A tryptophan on a β-strand is the most distinctive residue of this site on a DUF695 domain-containing protein from Bacteroidota. It belongs to a patch of aromatic and aliphatic side chains, bordered by acidic residues.

Target sequence: MNQEKYAVDIDNTTQVYEFVSVGSKGAIQKLVQYTPLDENREFFNLGFGDKDPVSGKLNDLTVTNNGDTQKILATVADTVLHFTARYPDVWVFATGSTPARTRLYRMGITNHLNEIENKFEVLGLTNDGWQSFETGINYEAFLVKRKS

The starting design is a helical minibinder of 63 residues: MLTAEEEYMRLMFEKLAELARIQKIFSPSLATDPAALREYRRERREVLRRMRRISRRMRRVRQ

Predicted complex (target, then binder):
């Protein structure tokens, strides 16, 4: 339906987003982290995964599946909207921690493409380089930036 | 001929394509296969080295 995102806790810099996934595996702490990829802070990496319960750090290698994929994708998309509203001139770079997760990002973008393209320029990476996002193509990574 | 800003952006796109390659060389078996882990670390170092060279070029473009 149109649930459907988790409530997030946001850090002082609006770069770290925490929420709790609740599902078949219980309550699992999740993180979305935006970290700069260049000295001028024009490009940021979107990191997503489980929060390590001991270190508190992002563990994007072992993302636990609670059967809530659509709610997770909606929550991550909301953090992109929030982050880019605070920092409107930056690119956000996203690749999943695995090829399977990258395909899930593609599916999320495809399902909401008209809405996304109204607000964002979306690029996808192929073996031939970066191109404007097109449905039906498998991409290795994505770049998004708010339009004007 | 590209402007400095266009060249900076082109180089950044190349750098991000290199970063994306690290995901492609990852395998879950790395945790339990020392030979696979050594190969992954070797390949990752080469990617990171290429990214550093691109970063140096990016700095020069805007100097």
């Amino acid at each position: 339906m149109n649930q459907e995102k988790y409530a997030v806790d946001i850090d002082n810099t609006t770069q770290v987003y925490e929420f709790v996934s609740v599902g078949s595996k219980g309550a699992i702490q999740k993180l979305v982290q935006y970290t700069p990829l260049d000295e001028n802070r024009e490009f940021f990496n979107l990191g997503f995964g489980d929060k390590d319960p001991v270190s508190g750090k992002l563990n994007d290698l072992t993302v636990t599946n609670n059967g809530d994929t659509q709610k997770i994708l909606a929550t991550v998309a909301d953090t992109v909207l929030h982050f880019t509203a605070r920092y409107p001139d930056v690119w956000v770079f996203a690749t999943g921690s695995t090829p399977a997760r990258t395909r899930l990002y593609r599916m999320g973008i495809t399902n909401h493409l008209n809405e996304i393209e109204n607000k964002f320029e979306v690029l996808g990476l192929t073996n031939d380089g970066w191109q404007s996002f097109e449905t039906g193509i498998n991409y290795e990574a994505f770049l998004v930036k708010r339009k004007s | 001929m590209l402007t400095a800003e266009e060249e900076y952006m082109r180089l950044m796109f190349e750098k991000l394509a290199e970063l994306a390659r690290i995901q492609k060389i990852f395998s879950p078996s790395l945790a339990t296969d020392p030979a696979a882990l050594r190969e992954y670390r070797r390949e990752r170092r080469e990617v990171l080295r290429r990214m550093r060279r691109i970063s140096r070029r990016m700095r020069r473009v805007r100097q």

That tryptophan, the target's W130, faces the binder's first helix. All structures and outcomes here come from computational prediction, and none has been checked by experiment. Every change is made in the binder, and each mutant is built on the running best and compared with it.

## Y8→K, M12→E and R59→L

On helix 1, Y8 hydrogen-bonds to target D38, and M12 lies against target L37, D38 and F43. R59, on helix 3, forms a salt bridge with target E39. The mutant scores far below the starting design and cannot be placed reliably on the target. A glutamate between nonpolar side chains and an aspartate is a plausible cause, although any of the changes may contribute.

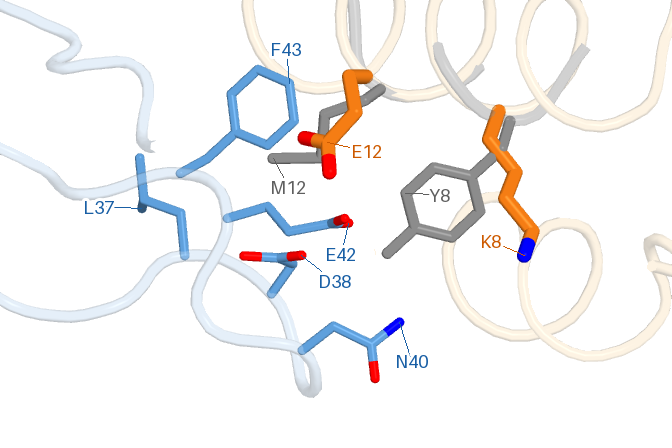
M12→E and Y8→K are overlaid on the earlier pose near target L37, D38 and F43, with old side chains gray, new ones orange and target residues blue. Throughout, dashed lines are the polar contacts of just the one model drawn; the text counts only contacts that most of the models share.

## A17→L

The small A17 of helix 1 touches target L125. Leucine here is expected to hurt. It still meets L125, but the hydrogen bond between the binder's F13 backbone and target W130 disappears, suggesting that the branched side chain nudges the helix out of position.

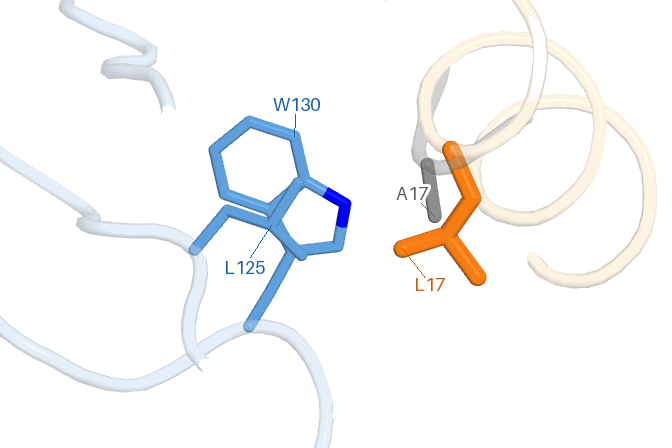
A17→L is shown beside target L125 and W130.

## L16→E, L19→N and F26→M

In helix 1, L16 covers target F43, F93, W130 and L143, while L19 meets target L37 and F93. F26, in the following loop, reaches target L61. Together the changes are predicted to be severely damaging. No dependable pose emerges, probably because polar groups must shed water to lie on a patch that offers them little in return, though the individual effects are not separated.

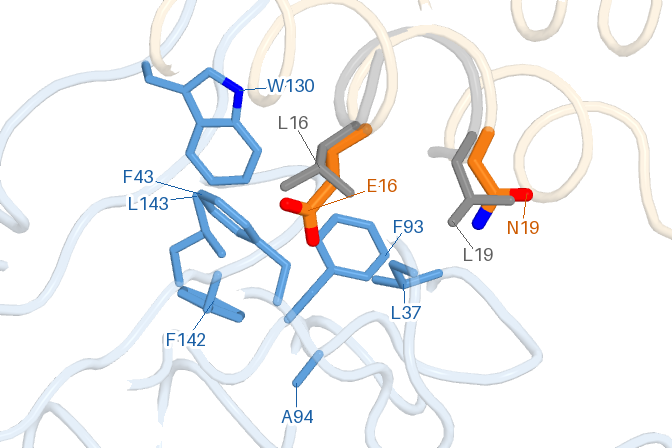
L16→E and L19→N are superimposed on the earlier pose among target L37, F43, F93, W130 and L143.

## A17→M

Methionine replaces the alanine next to target L125. The mutant scores level with the running best and is not kept. The longer side chain reaches target G129 as well as L125, and its flexibility may let it fit where leucine is awkward.

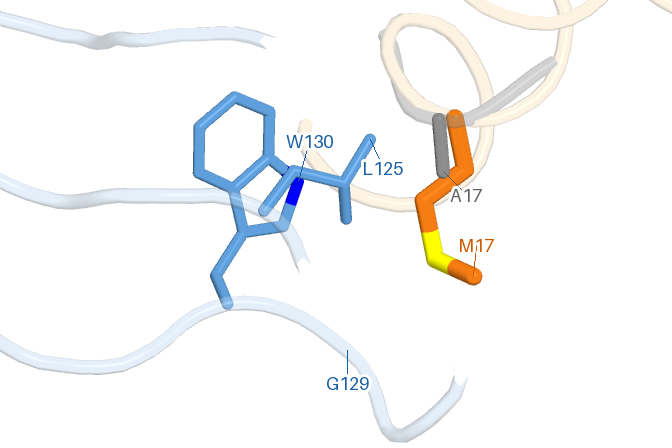
A17→M appears with target L125, G129 and W130.

## A17→V, K24→N and R62→K

A17 borders target L125, K24 of helix 1 forms a salt bridge with target E140, and R62 of helix 3 pairs with target E42. This mutant is inferior by the score. V17 and K62 preserve the old contacts and the binder's Y8 gains one with target N40, but N24 only grazes E140. The lost salt bridge is a likely cost, and valine's branching may add to it.

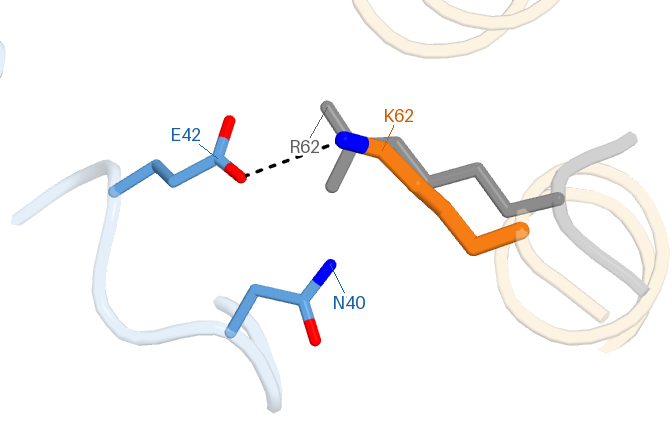
R62→K is drawn near target N40 and E42.

## M9→E

M9, early in helix 1, rests on target F43 and W91. Glutamate is predicted to be advantageous, and this mutant becomes the running best. E9 leaves F43 but stays against W91 and hydrogen-bonds to it. The binder's F13 now reaches W91 too, while its K15 loses a hydrogen bond to the backbone of target L37. The gain plausibly comes from giving the indole NH an acceptor at the edge of the nonpolar patch.

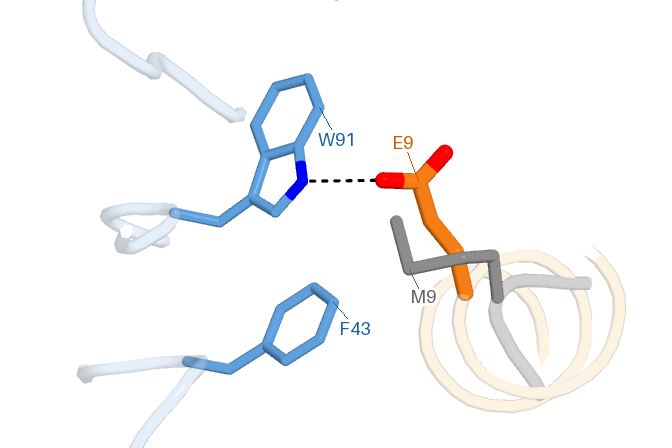
M9→E is shown alongside target F43 and W91.

## A4→P

A4 sits near the start of helix 1, without lasting contact with the target. Proline is predicted to be tolerated, but brings no gain and is dropped. It is equally uninvolved in the interface, and the first turn of a helix generally accommodates its ring.

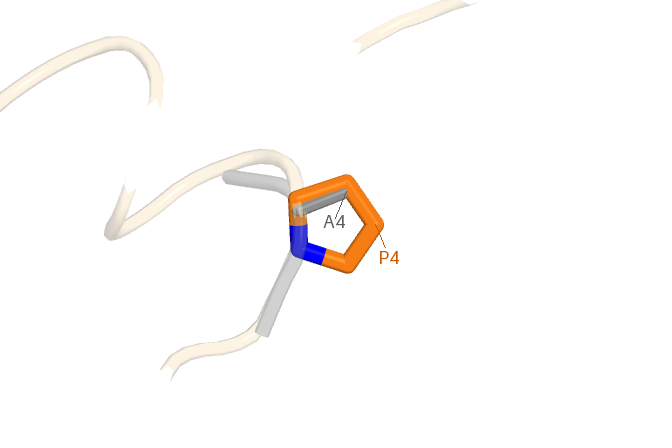
A4→P has no target residue near enough to draw.

## L19→K, I22→L and V47→I

In the running best, L19 touches target F93, whereas I22 on helix 1 and V47 on helix 3 have no consistent target partner. The mutant scores above the running best, and all three changes are carried forward with E9. K19 lies along target L37 and F93, while L22 and I47 remain uninvolved. Lysine's hydrocarbon stem may cover these residues while its charge stays in water, but the other changes could also help by adjusting the binder's own packing.

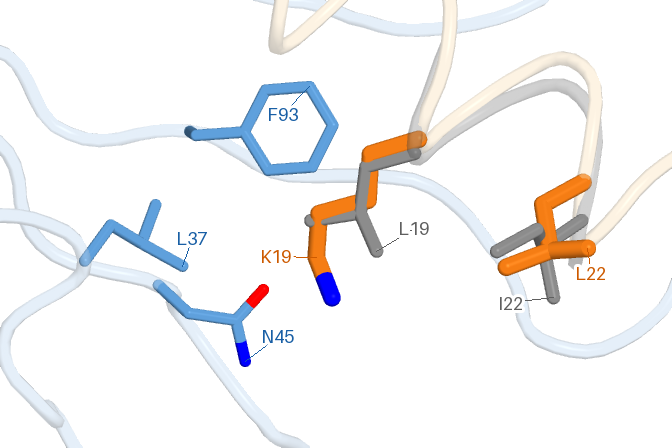
L19→K and I22→L appear with target L37, N45 and F93.

## A35→E

A35 of helix 3 does not engage the target. The change is predicted to be harmless and is not retained. E35 finds no partner either. The salt bridge from binder R59 to target E39 is lost, which suggests that this pairing is dispensable.

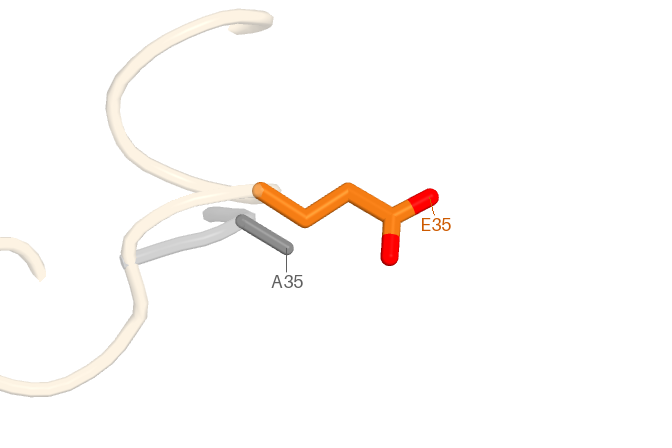
A35→E is shown without target residues, none being close.

## Q23→V

Q23, late in helix 1, now only brushes the target loop of T95, G96 and S97. Valine is predicted to be harmful. The binder adopts a different pose, with V23 against target F43 and F93. A nonpolar residue here may encourage a competing, poorer placement on the aromatic patch.

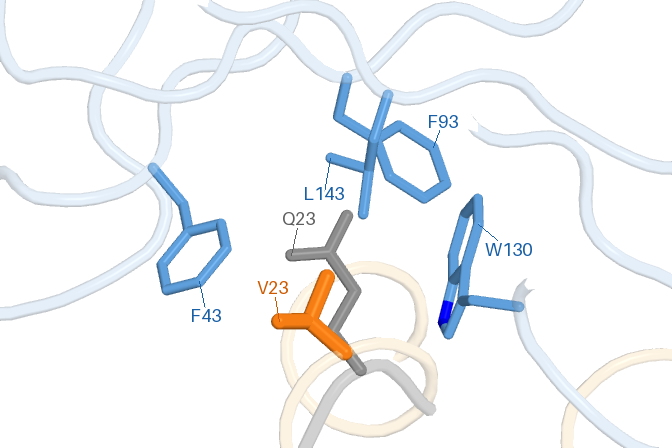
Q23→V is shown with the old binder overlaid on the new pose, near target F43, F93, W130 and L143.

## R21→A, S27→E and L30→P

R21 in helix 1, S27 in the loop and L30 in helix 2 all lack sustained contact with the target. The combination is expected neither to help nor to hurt, so the running best stands. The replacements also stay clear of the interface, which probably explains the indifference.

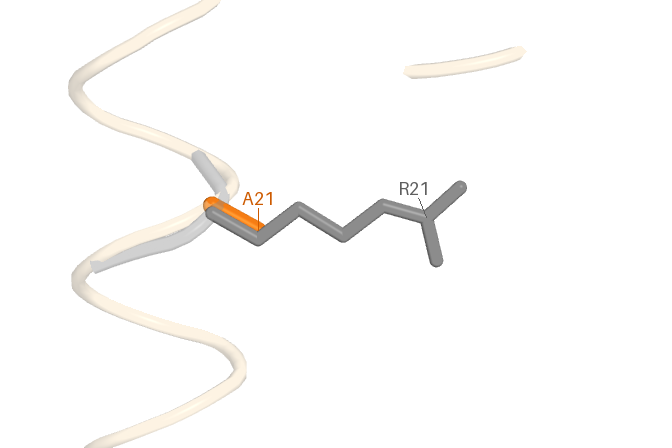
R21→A lies too far from the target for any of its residues to be drawn.

## F13→S

F13, midway along helix 1, nestles among target F43, W91, L123, W130 and L143, and its backbone hydrogen-bonds to W130. With serine, the design scores far below the running best. No trustworthy pose remains, presumably because a small polar side chain leaves this hydrophobic pocket empty.

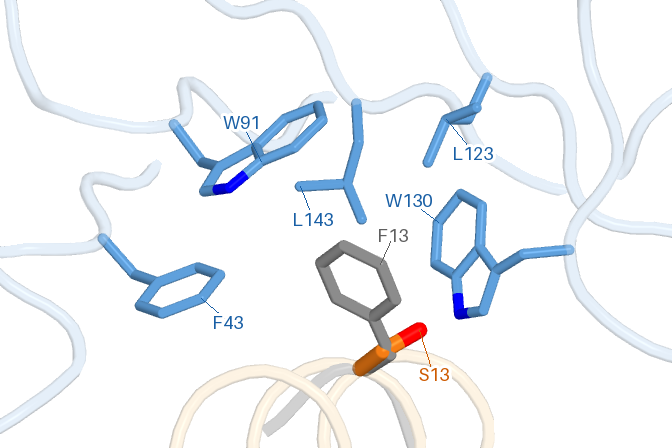
F13→S is laid over the earlier pose amid target F43, W91, L123, W130 and L143.

## F13→W, L16→F and Q23→N

F13 occupies that pocket, L16 contacts target F43, F93 and L143, and Q23 skims the target's T95 loop. These changes are expected to hurt greatly. The binder's position becomes uncertain. Larger rings on neighboring helical turns may overcrowd the interface, although no single change can be blamed.

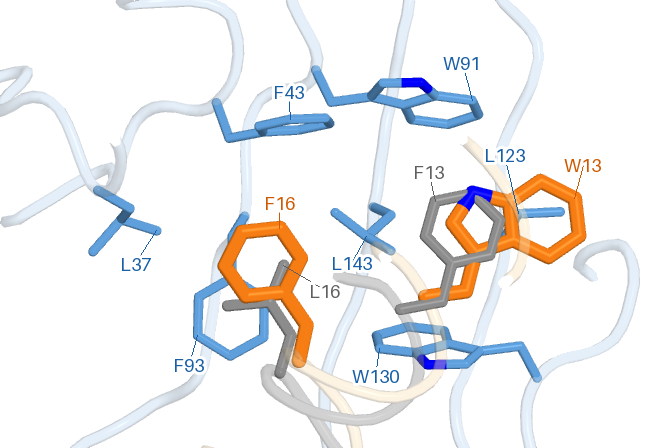
F13→W and L16→F are drawn with target residues including F43, W91, F93, W130 and L143.

## Q23→H

Histidine replaces the glutamine that lightly touches target T95, G96 and S97. The result is about equal by the score, and Q23 stays. H23 settles against T95 without evident benefit. Unlike valine, it remains polar, which may preserve the pose.

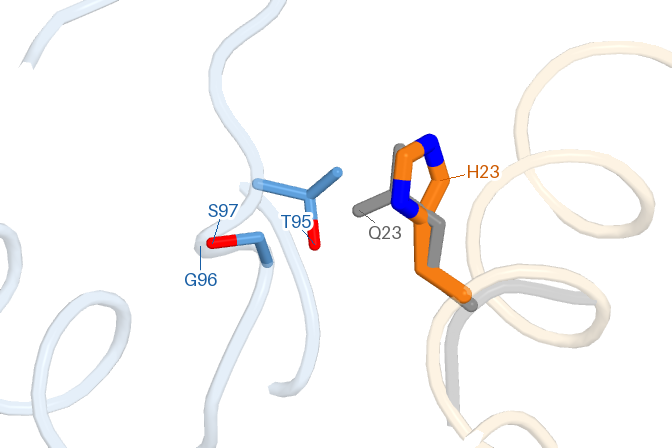
Q23→H is shown next to target T95, G96 and S97.

## Y8→R, M12→F and Q23→N

Y8 hydrogen-bonds to target D38 and leans on target N40, M12 meets target L37, D38 and F43, and Q23 lies at the fringe of the target's T95 loop. The mutant scores below the running best. F12 and N23 keep their predecessors' contacts, but R8 disengages, and the salt bridges from binder R59 and R62 to target E39 and E42 vanish. Losing the tyrosine or adding bulk at position 12 may unsettle the fit along this acidic loop.

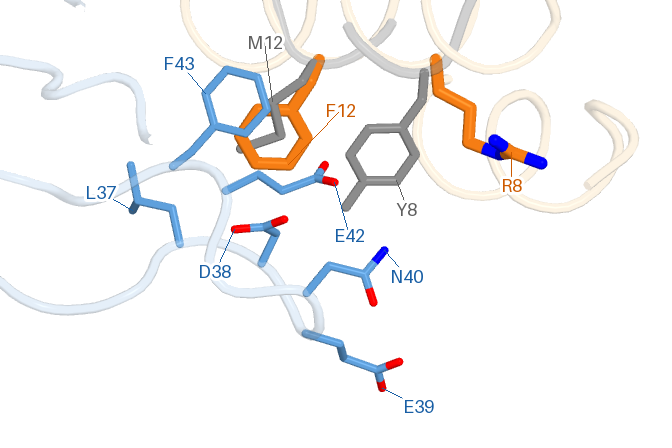
M12→F and Y8→R appear beside target L37, D38, E39, N40, E42 and F43.

## F13→Y

This change adds a hydroxyl to the ring enclosed by target F43, W91, L123, W130 and L143. It is predicted to be highly damaging. Y13 keeps most contacts and the backbone hydrogen bond, but neither it nor the binder's E9 now rests against W91. That modest rearrangement hardly explains so large a drop, and the cost of burying a hydroxyl may account for the rest.

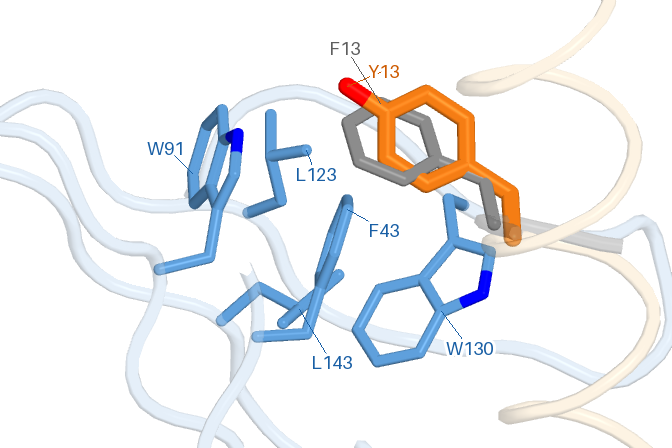
F13→Y is shown among target F43, W91, L123, W130 and L143.

## A17→S

Serine takes the place of the alanine facing target L125. The change is predicted to be tolerated, leaving the running best as it is. S17 maintains the contact, consistent with a rim position that accepts a small polar group.

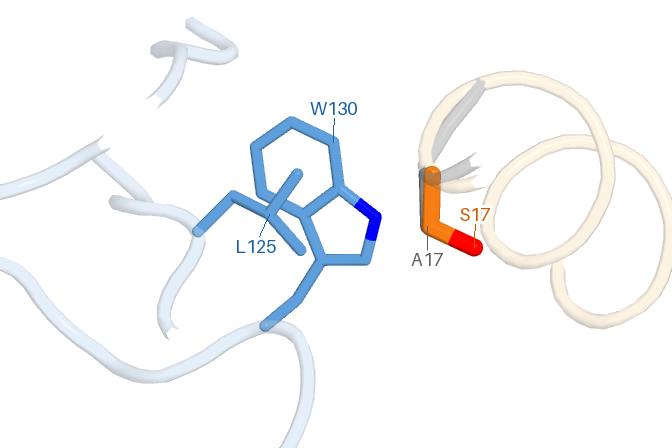
A17→S is drawn with target L125 and W130.

## What the predictions favor

The overall best design carries M9→E, L19→K, I22→L and V47→I. It scores far above the starting design, and its interface is predicted with confidence.

Final sequence: MLTAEEEYERLMFEKLAEKARLQKIFSPSLATDPAALREYRRERREILRRMRRISRRMRRVRQ

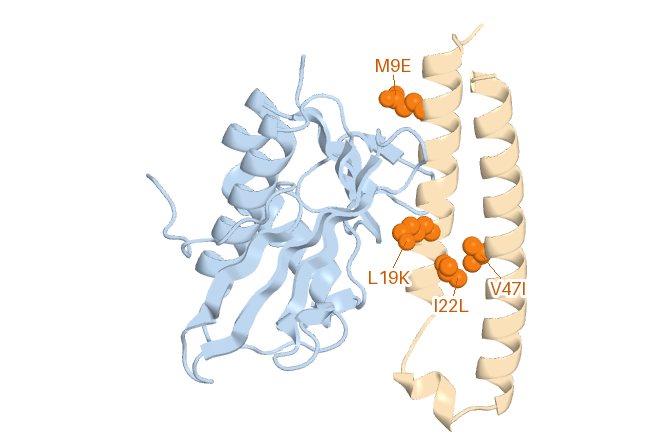
The final complex has the target in pale blue and the binder in pale orange, with side chains that differ from the start as orange spheres.

The predictions favor a helix that lays closely fitted nonpolar side chains on the target's strands. The clearest preference is for phenylalanine at binder position 13, in the pocket beside target W130. The binder's M12 and L16 extend this core over target L37, F43 and F93, although the evidence for them comes only from combined changes.

Around the core, the favored binder residues have a polar end. Glutamate at position 9 hydrogen-bonds to target W91. With less direct support, tyrosine at 8 suits target D38, lysine at 24 pairs with target E140, and lysine at 19 lies over target L37 and F93. Arginines at 59 and 62 complement the target's acidic loop, though the bridge from 59 appears optional.

The predictions disfavor serine or tyrosine at binder position 13, leucine at 17, where alanine, serine and methionine all serve, and valine at 23, where glutamine or histidine is accepted. Combinations that put a negative charge or a bulkier ring at 12 or 16 also fare poorly.